# Substitutions in a nanobody designed against a HicB-like antitoxin

The target was a HicB-like antitoxin domain-containing protein from Chloroflexota, or possibly a single domain of it. Its binding site comprised a pair of strands, a neighboring loop and a helical face on which acidic residues flanked hydrophobic ones.

Target sequence: MSKLVIPVEIEPLEEGGYLAACDAIQGCHAEGETVAEALENLEDVARILLELRREDGLPFPENLQPLEPGAVIKAQLVVTVAE

Starting nanobody (VHH): EVQLVESGGGVVQPGGSLRLSCAASGFTISGHIMYWYRQAAGIERELIASITPGGRTDYVKSVKGRFTISRDNSENTMYLQMNSLRAEDTGLYYCAKIGYSSRHGRSSLSRAYLYWGQGTLVTVSS

This is the structural model for those sequences.
Amino acid sequence: MSKLVIPVEIEPLEEGGYLAACDAIQGCHAEGETVAEALENLEDVARILLELRREDGLPFPENLQPLEPGAVIKAQLVVTVAE
Amino acid sequence: EVQLVESGGGVVQPGGSLRLSCAASGFTISGHIMYWYRQAAGIERELIASITPGGRTDYVKSVKGRFTISRDNSENTMYLQMNSLRAEDTGLYYCAKIGYSSRHGRSSLSRAYLYWGQGTLVTVSS
Repeated sequence: MSKLVIPVEIEPLEEGGYLAACDAIQGCHAEGETVAEALENLEDVARILLELRREDGLPFPENLQPLEPGAVIKAQLVVTVAE
Repeated sequence: EVQLVESGGGVVQPGGSLRLSCAASGFTISGHIMYWYRQAAGIERELIASITPGGRTDYVKSVKGRFTISRDNSENTMYLQMNSLRAEDTGLYYCAKIGYSSRHGRSSLSRAYLYWGQGTLVTVSS
């Protein structure tokens, strides 16, 4: 199993919830009620889309980076705080 | 049972238009990412369009501006409006969805799957 780092953008939706997307992989987007759910769903979508390309004998999209030893993945969270 | 049934394919001249339908049963399309793929003879399947539950769309460059994905939640049906058709658009068109084996996709035991229809043939020839 190889590990790949994919770029992700997350936006809150007007109706509630979040949209996660990876523009490096065509069709790679997912929604969730929380940021964490959207990211978990996106990981599954990305895996399926990349595995389908491999199954079809197609190359992965360019600019995906393998996860290197010692790499740091920076992330942001949305936290709700009671007043 | 999850079922996807494509229809609306046919023979059309270059520059023409077709509207494909993907009738879904066994699930509600409004809650899922839905996809259109196509496959021409001798080449691999190509993802051409997608639509999210919130209605956001994405397209491959070769069809952007010519094809429009949409859905009618009351009919549980997704559509692909294909305009300005070209010979290279000839192929078998499938709709697809991603689903999960559990009632929520966060379980470590769940597996996500692609579900496929049987396809509808589009032939663009003069």

Residues are numbered sequentially along each chain, without an antibody numbering scheme. All structures and effects on binding came from computational prediction, and none was measured.

In the starting complex, the nanobody's first two complementarity-determining regions, CDR1 and CDR2, met the strands and loop around target Gly27, His29 and Glu31. CDR3 and part of the framework covered the helical face around target Ile48 and Leu52. Each variant carried substitutions in the best nanobody so far, the incumbent, and was compared with it.

## Gly54Ser

The Gly54Ser variant's predicted affinity rose far above that of the starting design. Gly54 in CDR2 had hydrogen-bonded to target Glu31 through its backbone. Serine kept this bond and added one from its side chain. A small hydroxyl donor suits a nearby carboxylate, which probably accounted for the gain. The variant became the incumbent.

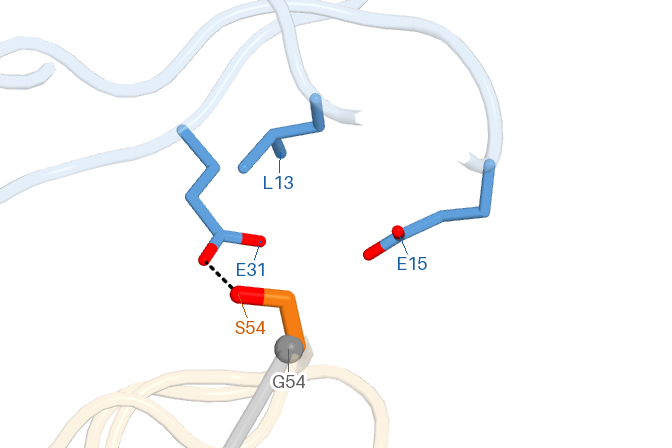
Gly54Ser near target Leu13, Glu15 and Glu31, with the old side chain in gray, the new one in orange and target residues in blue. These views use one predicted model apiece and draw its polar contacts as dashes; a bond that most other predictions lack is treated as absent in the text.

## Ile33Ala

Swapping in Ile33Ala was predicted to leave the nanobody a weaker binder. Ile33 in CDR1 had rested against target His29 and Ala30, whereas alanine only grazed the histidine. The methyl group was probably too short to engage this strand, and a new salt bridge from binder Arg106 to target Asp44 did not compensate. Ile33 was retained.

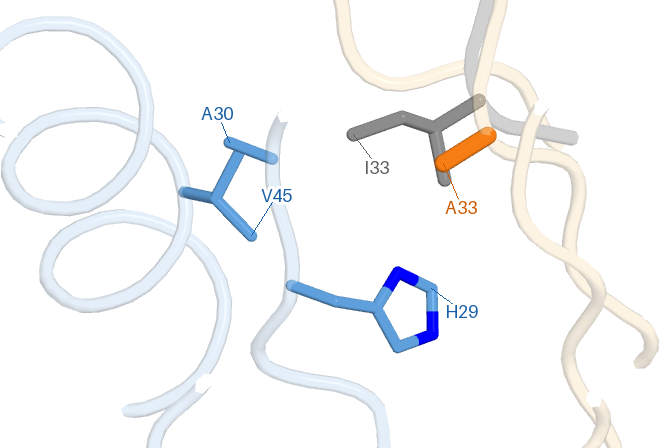
Ile33Ala beside target His29, Ala30 and Val45.

## Ser101Arg

For predicted binding, Ser101Arg was about neutral. Neither residue made a persistent target contact from this CDR3 position, so the added positive charge apparently found no partner despite the acidic surface. The incumbent was unchanged.

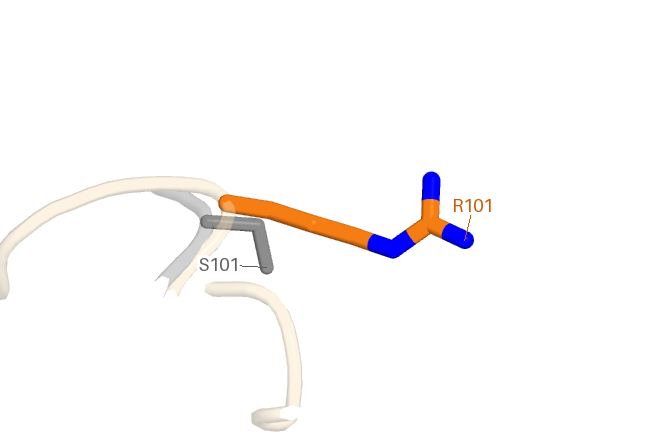
Ser101Arg, with no target residue close enough to be drawn.

## Thr52Glu + Ile98Phe

For Thr52Glu + Ile98Phe, the computed verdict was strongly unfavorable. Thr52 in CDR2 had touched target His29 and hydrogen-bonded to target Glu31, while Ile98 in CDR3 lay against target Ile48. The variant could not be placed reliably on the target and was discarded. Repulsion between glutamates and crowding by the aromatic ring were both plausible causes.

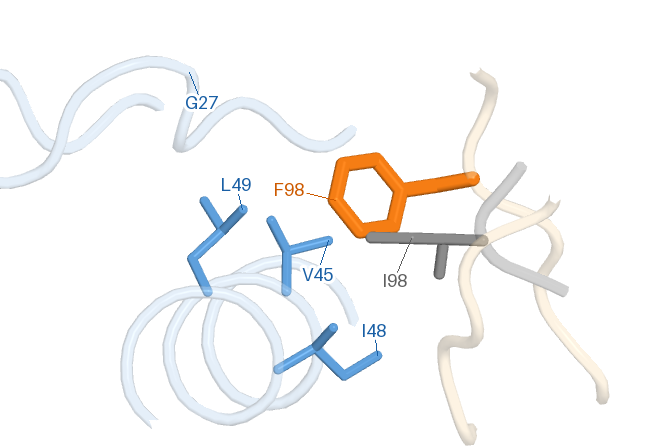
Ile98Phe with target Gly27, Val45, Ile48 and Leu49.

## Pro53Lys + Ser54His

The modelled affinity of Pro53Lys + Ser54His sank far below the incumbent's. Both original CDR2 residues had engaged target Glu31, proline by packing and serine by hydrogen bonding. No dependable complex emerged. Losing proline's rigidity or replacing the small hydroxyl with a ring may have disrupted the fit, and neither substitution was kept.

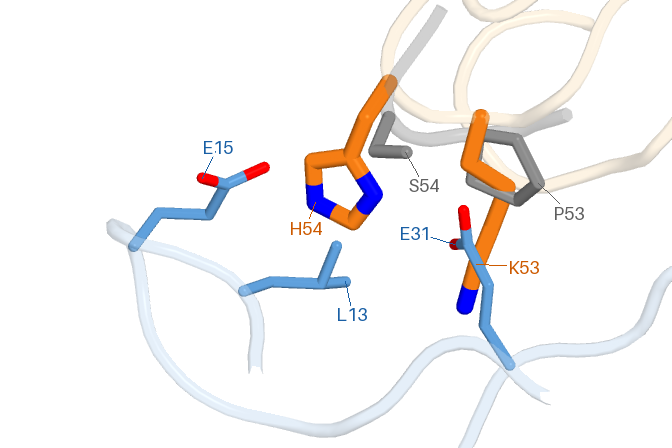
Pro53Lys + Ser54His near target Leu13, Glu15 and Glu31.

## Asp58His

Introducing Asp58His was expected to make the nanobody a much weaker binder. Asp58 in CDR2 had formed a hydrogen bond with the backbone of target Gly27. The variant's binding geometry was uncertain, but the larger, mostly uncharged histidine probably could not reproduce aspartate's fit against this loop. Asp58 stayed.

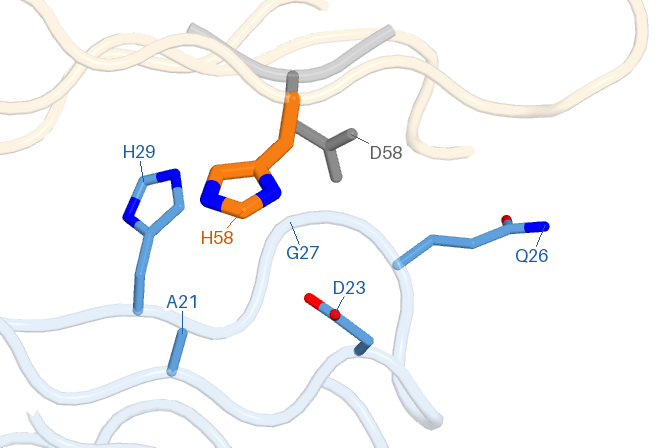
Asp58His with target Ala21, Asp23, Gln26, Gly27 and His29.

## Ile33Asn + Tyr100Val

As far as predicted binding went, Ile33Asn + Tyr100Val was beneficial. At position 33, packing against target His29 and Ala30 gave way to a hydrogen bond with the histidine's backbone. In CDR3, Tyr100 had leaned on target Asn41, whereas valine met target Asp44.

An amide can pair with a strand's exposed backbone, as alanine's methyl group cannot. However, neither substitution was tested alone, so the gain could not be assigned to either. Both joined Gly54Ser in the new incumbent.

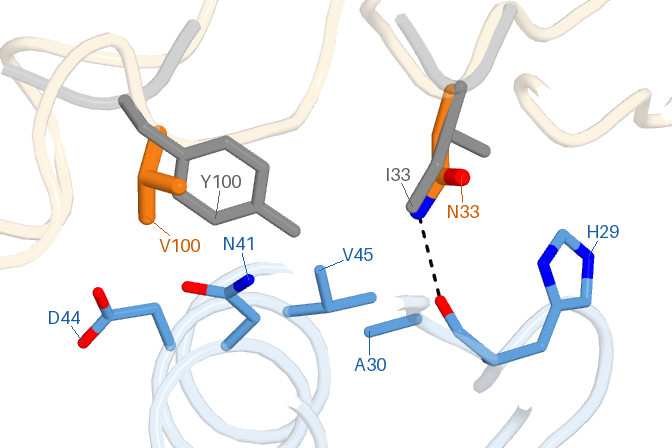
Ile33Asn + Tyr100Val with target His29, Ala30, Asn41, Asp44 and Val45.

## Tyr35Leu

The prediction for Tyr35Leu was strongly unfavorable. Tyr35 in CDR1 had both packed against target Gly27 and hydrogen-bonded to its backbone. Leucine, shorter and lacking a hydroxyl, merely brushed target Leu49. Binder Tyr37 and Ile98 gained hydrophobic contacts on the helical face, but these apparently could not replace the attachment to the loop. Tyr35 was kept.

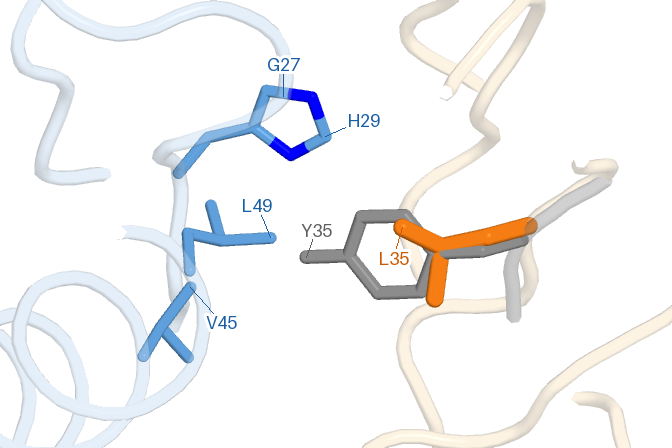
Tyr35Leu among target Gly27, His29, Val45 and Leu49.

## Arg111Pro

The Arg111Pro variant's computed affinity stayed roughly level with the incumbent's. Arg111 in CDR3 had formed a salt bridge with target Glu55, and proline made no lasting contact. The bridge seemed to contribute little, as is common where water competes for charged groups. The substitution was not adopted.

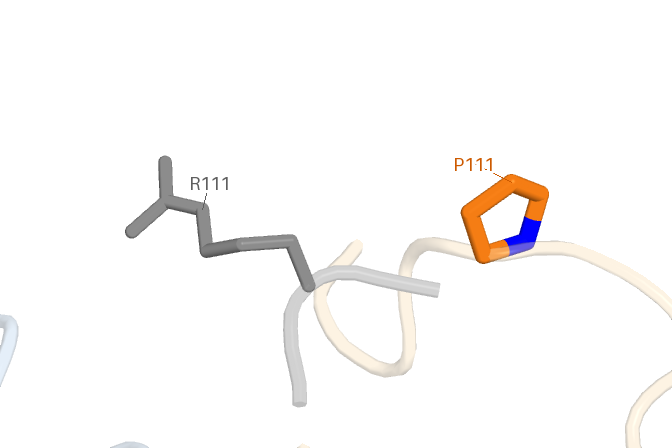
Arg111Pro, with the old binder superimposed on the new pose and no target residue near enough to draw.

## Ala112Leu + Tyr113Arg

Swapping in Ala112Leu + Tyr113Arg was predicted to weaken binding. In CDR3, Leu112 reached target Asp44, where alanine had made no stable contact, and position 113 only skimmed target Ile48 before and after. The contacts did not explain the loss, although placing a hydrophobic group against a carboxylate can be costly. The pair was dropped.

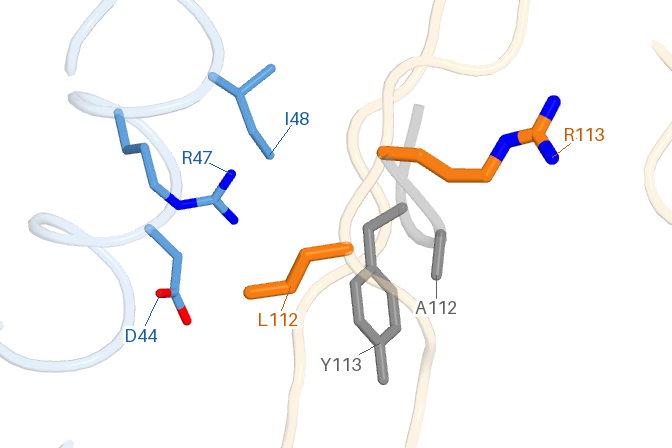
Ala112Leu + Tyr113Arg near target Asp44, Arg47 and Ile48, with the old binder superimposed on the new pose.

## Ser102Arg

In terms of modelled binding, Ser102Arg was essentially neutral. Ser102 in CDR3 had no regular partner, while arginine lay against target Glu40 and formed a salt bridge with it. The cost of desolvating and ordering a long side chain may have cancelled the attraction. The incumbent stood.

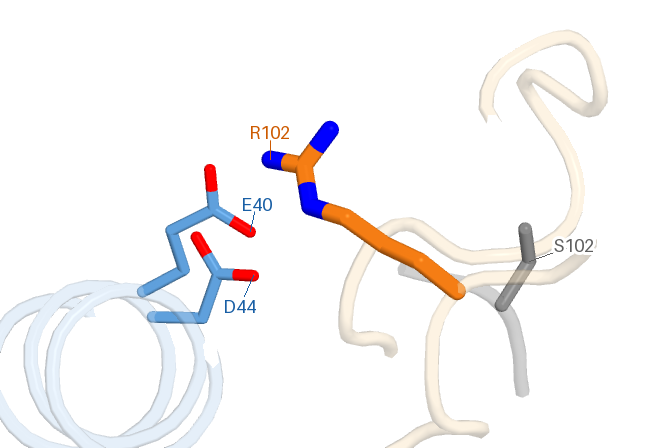
Ser102Arg beside target Glu40 and Asp44.

## Ser50Leu + Asp58Thr

For Ser50Leu + Asp58Thr, the predicted verdict was highly unfavorable. These CDR2 positions had supplied hydrogen bonds to target His29 and the backbone of target Gly27, respectively. The variant adopted no reliable binding orientation and was rejected. Leucine's side chain cannot hydrogen-bond, and threonine lacks aspartate's charge and reach, so either could have been responsible.

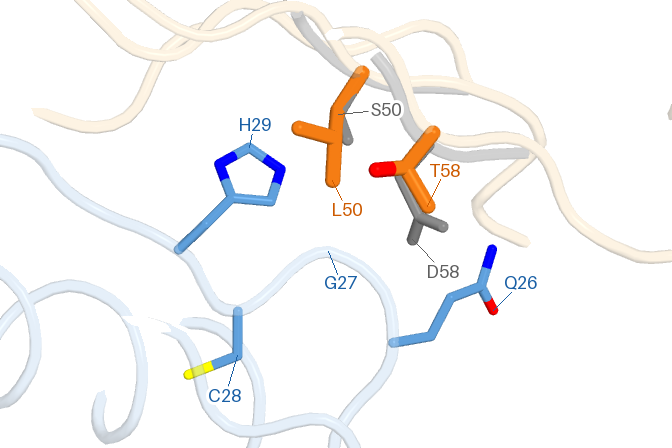
Ser50Leu + Asp58Thr near target Gln26, Gly27, Cys28 and His29, with the variant superimposed on the earlier design's pose.

## Arg56Asn

The Arg56Asn variant's expected affinity fell below the incumbent's. Asparagine preserved this CDR2 position's packing against target Leu19 but lost the salt bridge to target Glu11. This charge pair therefore appeared to matter more than the one made by binder Arg111. Arg56 was retained.

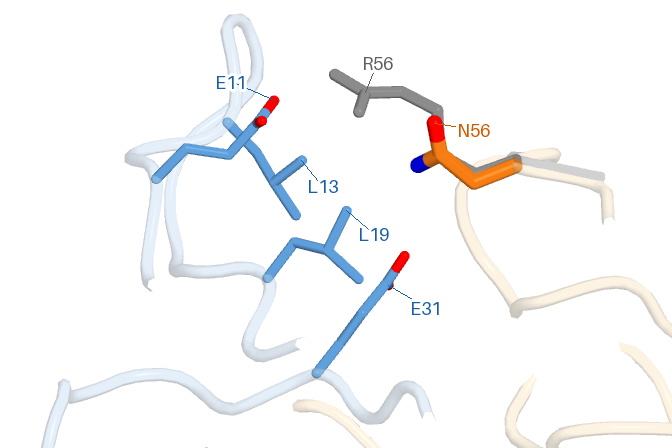
Arg56Asn with target Glu11, Leu13, Leu19 and Glu31.

## Arg56Gly + Leu109Tyr

Introducing Arg56Gly + Leu109Tyr left a weaker predicted binder. Glycine gave up both the bridge to target Glu11 and the contact with target Leu19, while neither residue at CDR3 position 109 engaged the target consistently. Given the result for Arg56Asn, losing arginine was the likelier cause. Neither substitution was carried forward.

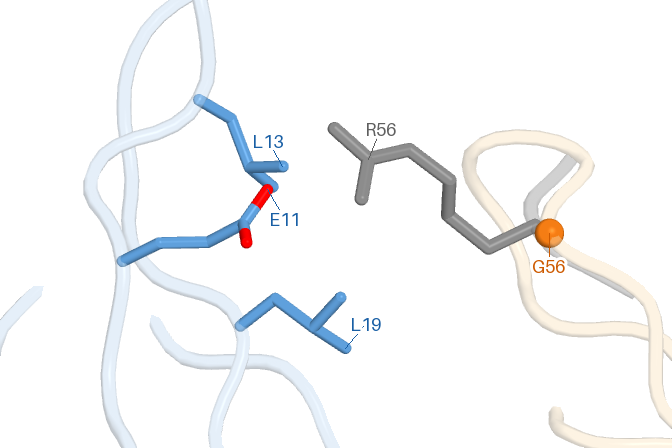
Arg56Gly near target Glu11, Leu13 and Leu19.

## Ile98Leu + Leu109Thr

For computed binding, Ile98Leu + Leu109Thr was detrimental. Leu98 kept the contact with target Ile48 and added target Val45, while position 109 still lacked a steady partner. The contacts thus offered no clear explanation, though either substitution might have altered the conformation of CDR3. The incumbent remained.

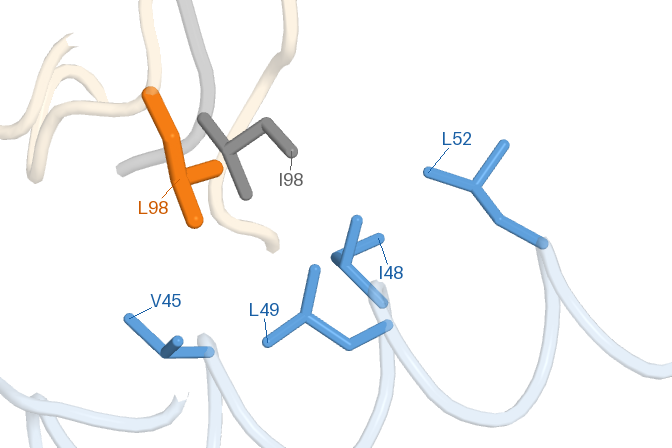
Ile98Leu facing target Val45, Ile48, Leu49 and Leu52.

## Ile98Asn + Arg103Phe

The modelled verdict on Ile98Asn + Arg103Phe was strongly unfavorable. Asn98 lost the packing against target Ile48 and scarcely reached target Val45. Also in CDR3, Phe103 exchanged a salt bridge with target Glu37 for packing against target Glu40. A polar amide is a poor match for a hydrophobic patch, but the lost charge pair could also have contributed. The variant was set aside.

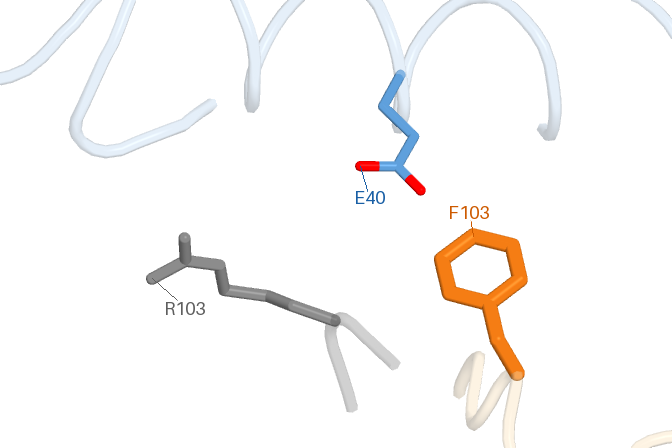
Arg103Phe beside target Glu40, with the old binder superimposed on the new pose.

## Tyr35Asn + Ser110Lys

The predicted affinity of Tyr35Asn + Ser110Lys dropped far below the incumbent's. Asn35 lost tyrosine's hold on target Gly27. Ser110 in CDR3 had packed against target Arg47 and hydrogen-bonded to target Glu51, whereas lysine made only glancing contact with the like-charged arginine. The parallel with Tyr35Leu suggested that losing tyrosine mattered, without excluding a cost from lysine. Both substitutions were discarded.

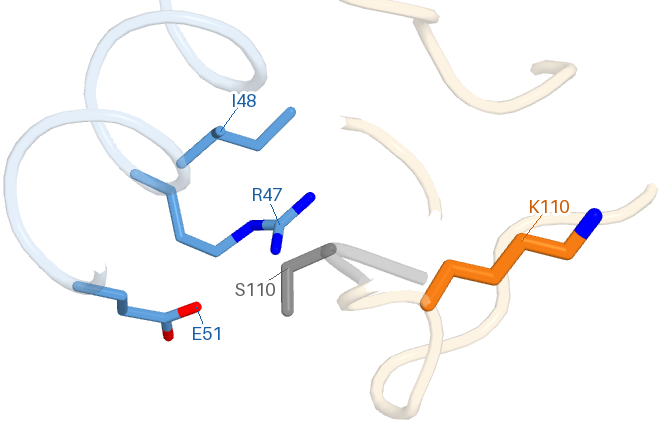
Ser110Lys with target Arg47, Ile48 and Glu51.

## Arg106Val

Swapping in Arg106Val was predicted to leave an about equally good binder. Arg106 in CDR3 had packed against target Asp44 and formed a salt bridge with it, and valine did neither. This bridge appeared dispensable, but its removal offered no advantage, so the incumbent was kept.

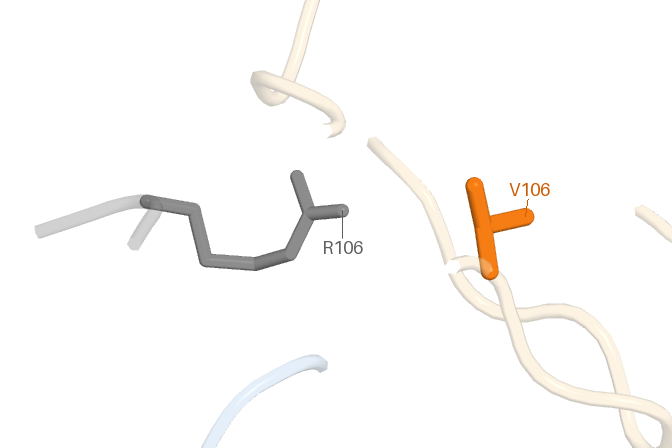
Arg106Val, with the old binder superimposed on the new pose and no target residue within drawing range.

## Ile33Asn + Gly54Ser + Tyr100Val

The best design overall carried these three substitutions. Its predicted binding was far better than that of the starting nanobody, although confidence in the modelled interface was moderate.

Final sequence: EVQLVESGGGVVQPGGSLRLSCAASGFTISGHNMYWYRQAAGIERELIASITPSGRTDYVKSVKGRFTISRDNSENTMYLQMNSLRAEDTGLYYCAKIGVSSRHGRSSLSRAYLYWGQGTLVTVSS

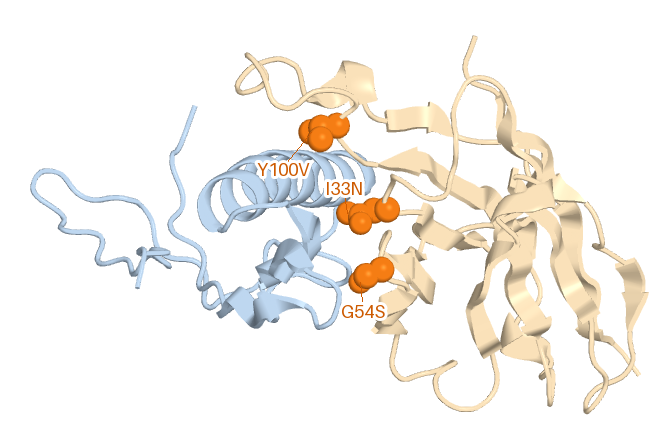
The final complex, with the target in pale blue, the binder in pale orange and the side chains of Ile33Asn, Gly54Ser and Tyr100Val as orange spheres.

The predictions favored a binder with closely fitted hydrogen bonds to the target's loop and strands. This meant Tyr35 and Asp58 at target Gly27, small hydroxyl residues at binder positions 50, 52 and 54 facing target His29 and Glu31, and a positive Arg56 opposite target Glu11. Binder position 33 seemed to need a side chain long enough to engage the strand, and did best as asparagine in combination with Val100. On the helical face, hydrophobic Ile98 was favored against target Ile48. The evidence for binder positions 50, 52 and 98, as for Pro53, came only from paired substitutions, and the framework contacts went untested.

The predictions argued against shortening Tyr35, removing the charge of Arg56, replacing Asp58 or putting bulkier residues among the small side chains of CDR2. Adding or removing single CDR3 salt bridges at positions 102, 106 and 111 made little difference, so even on this acidic target, well-placed hydrogen bonds appeared more valuable than extra positive charge.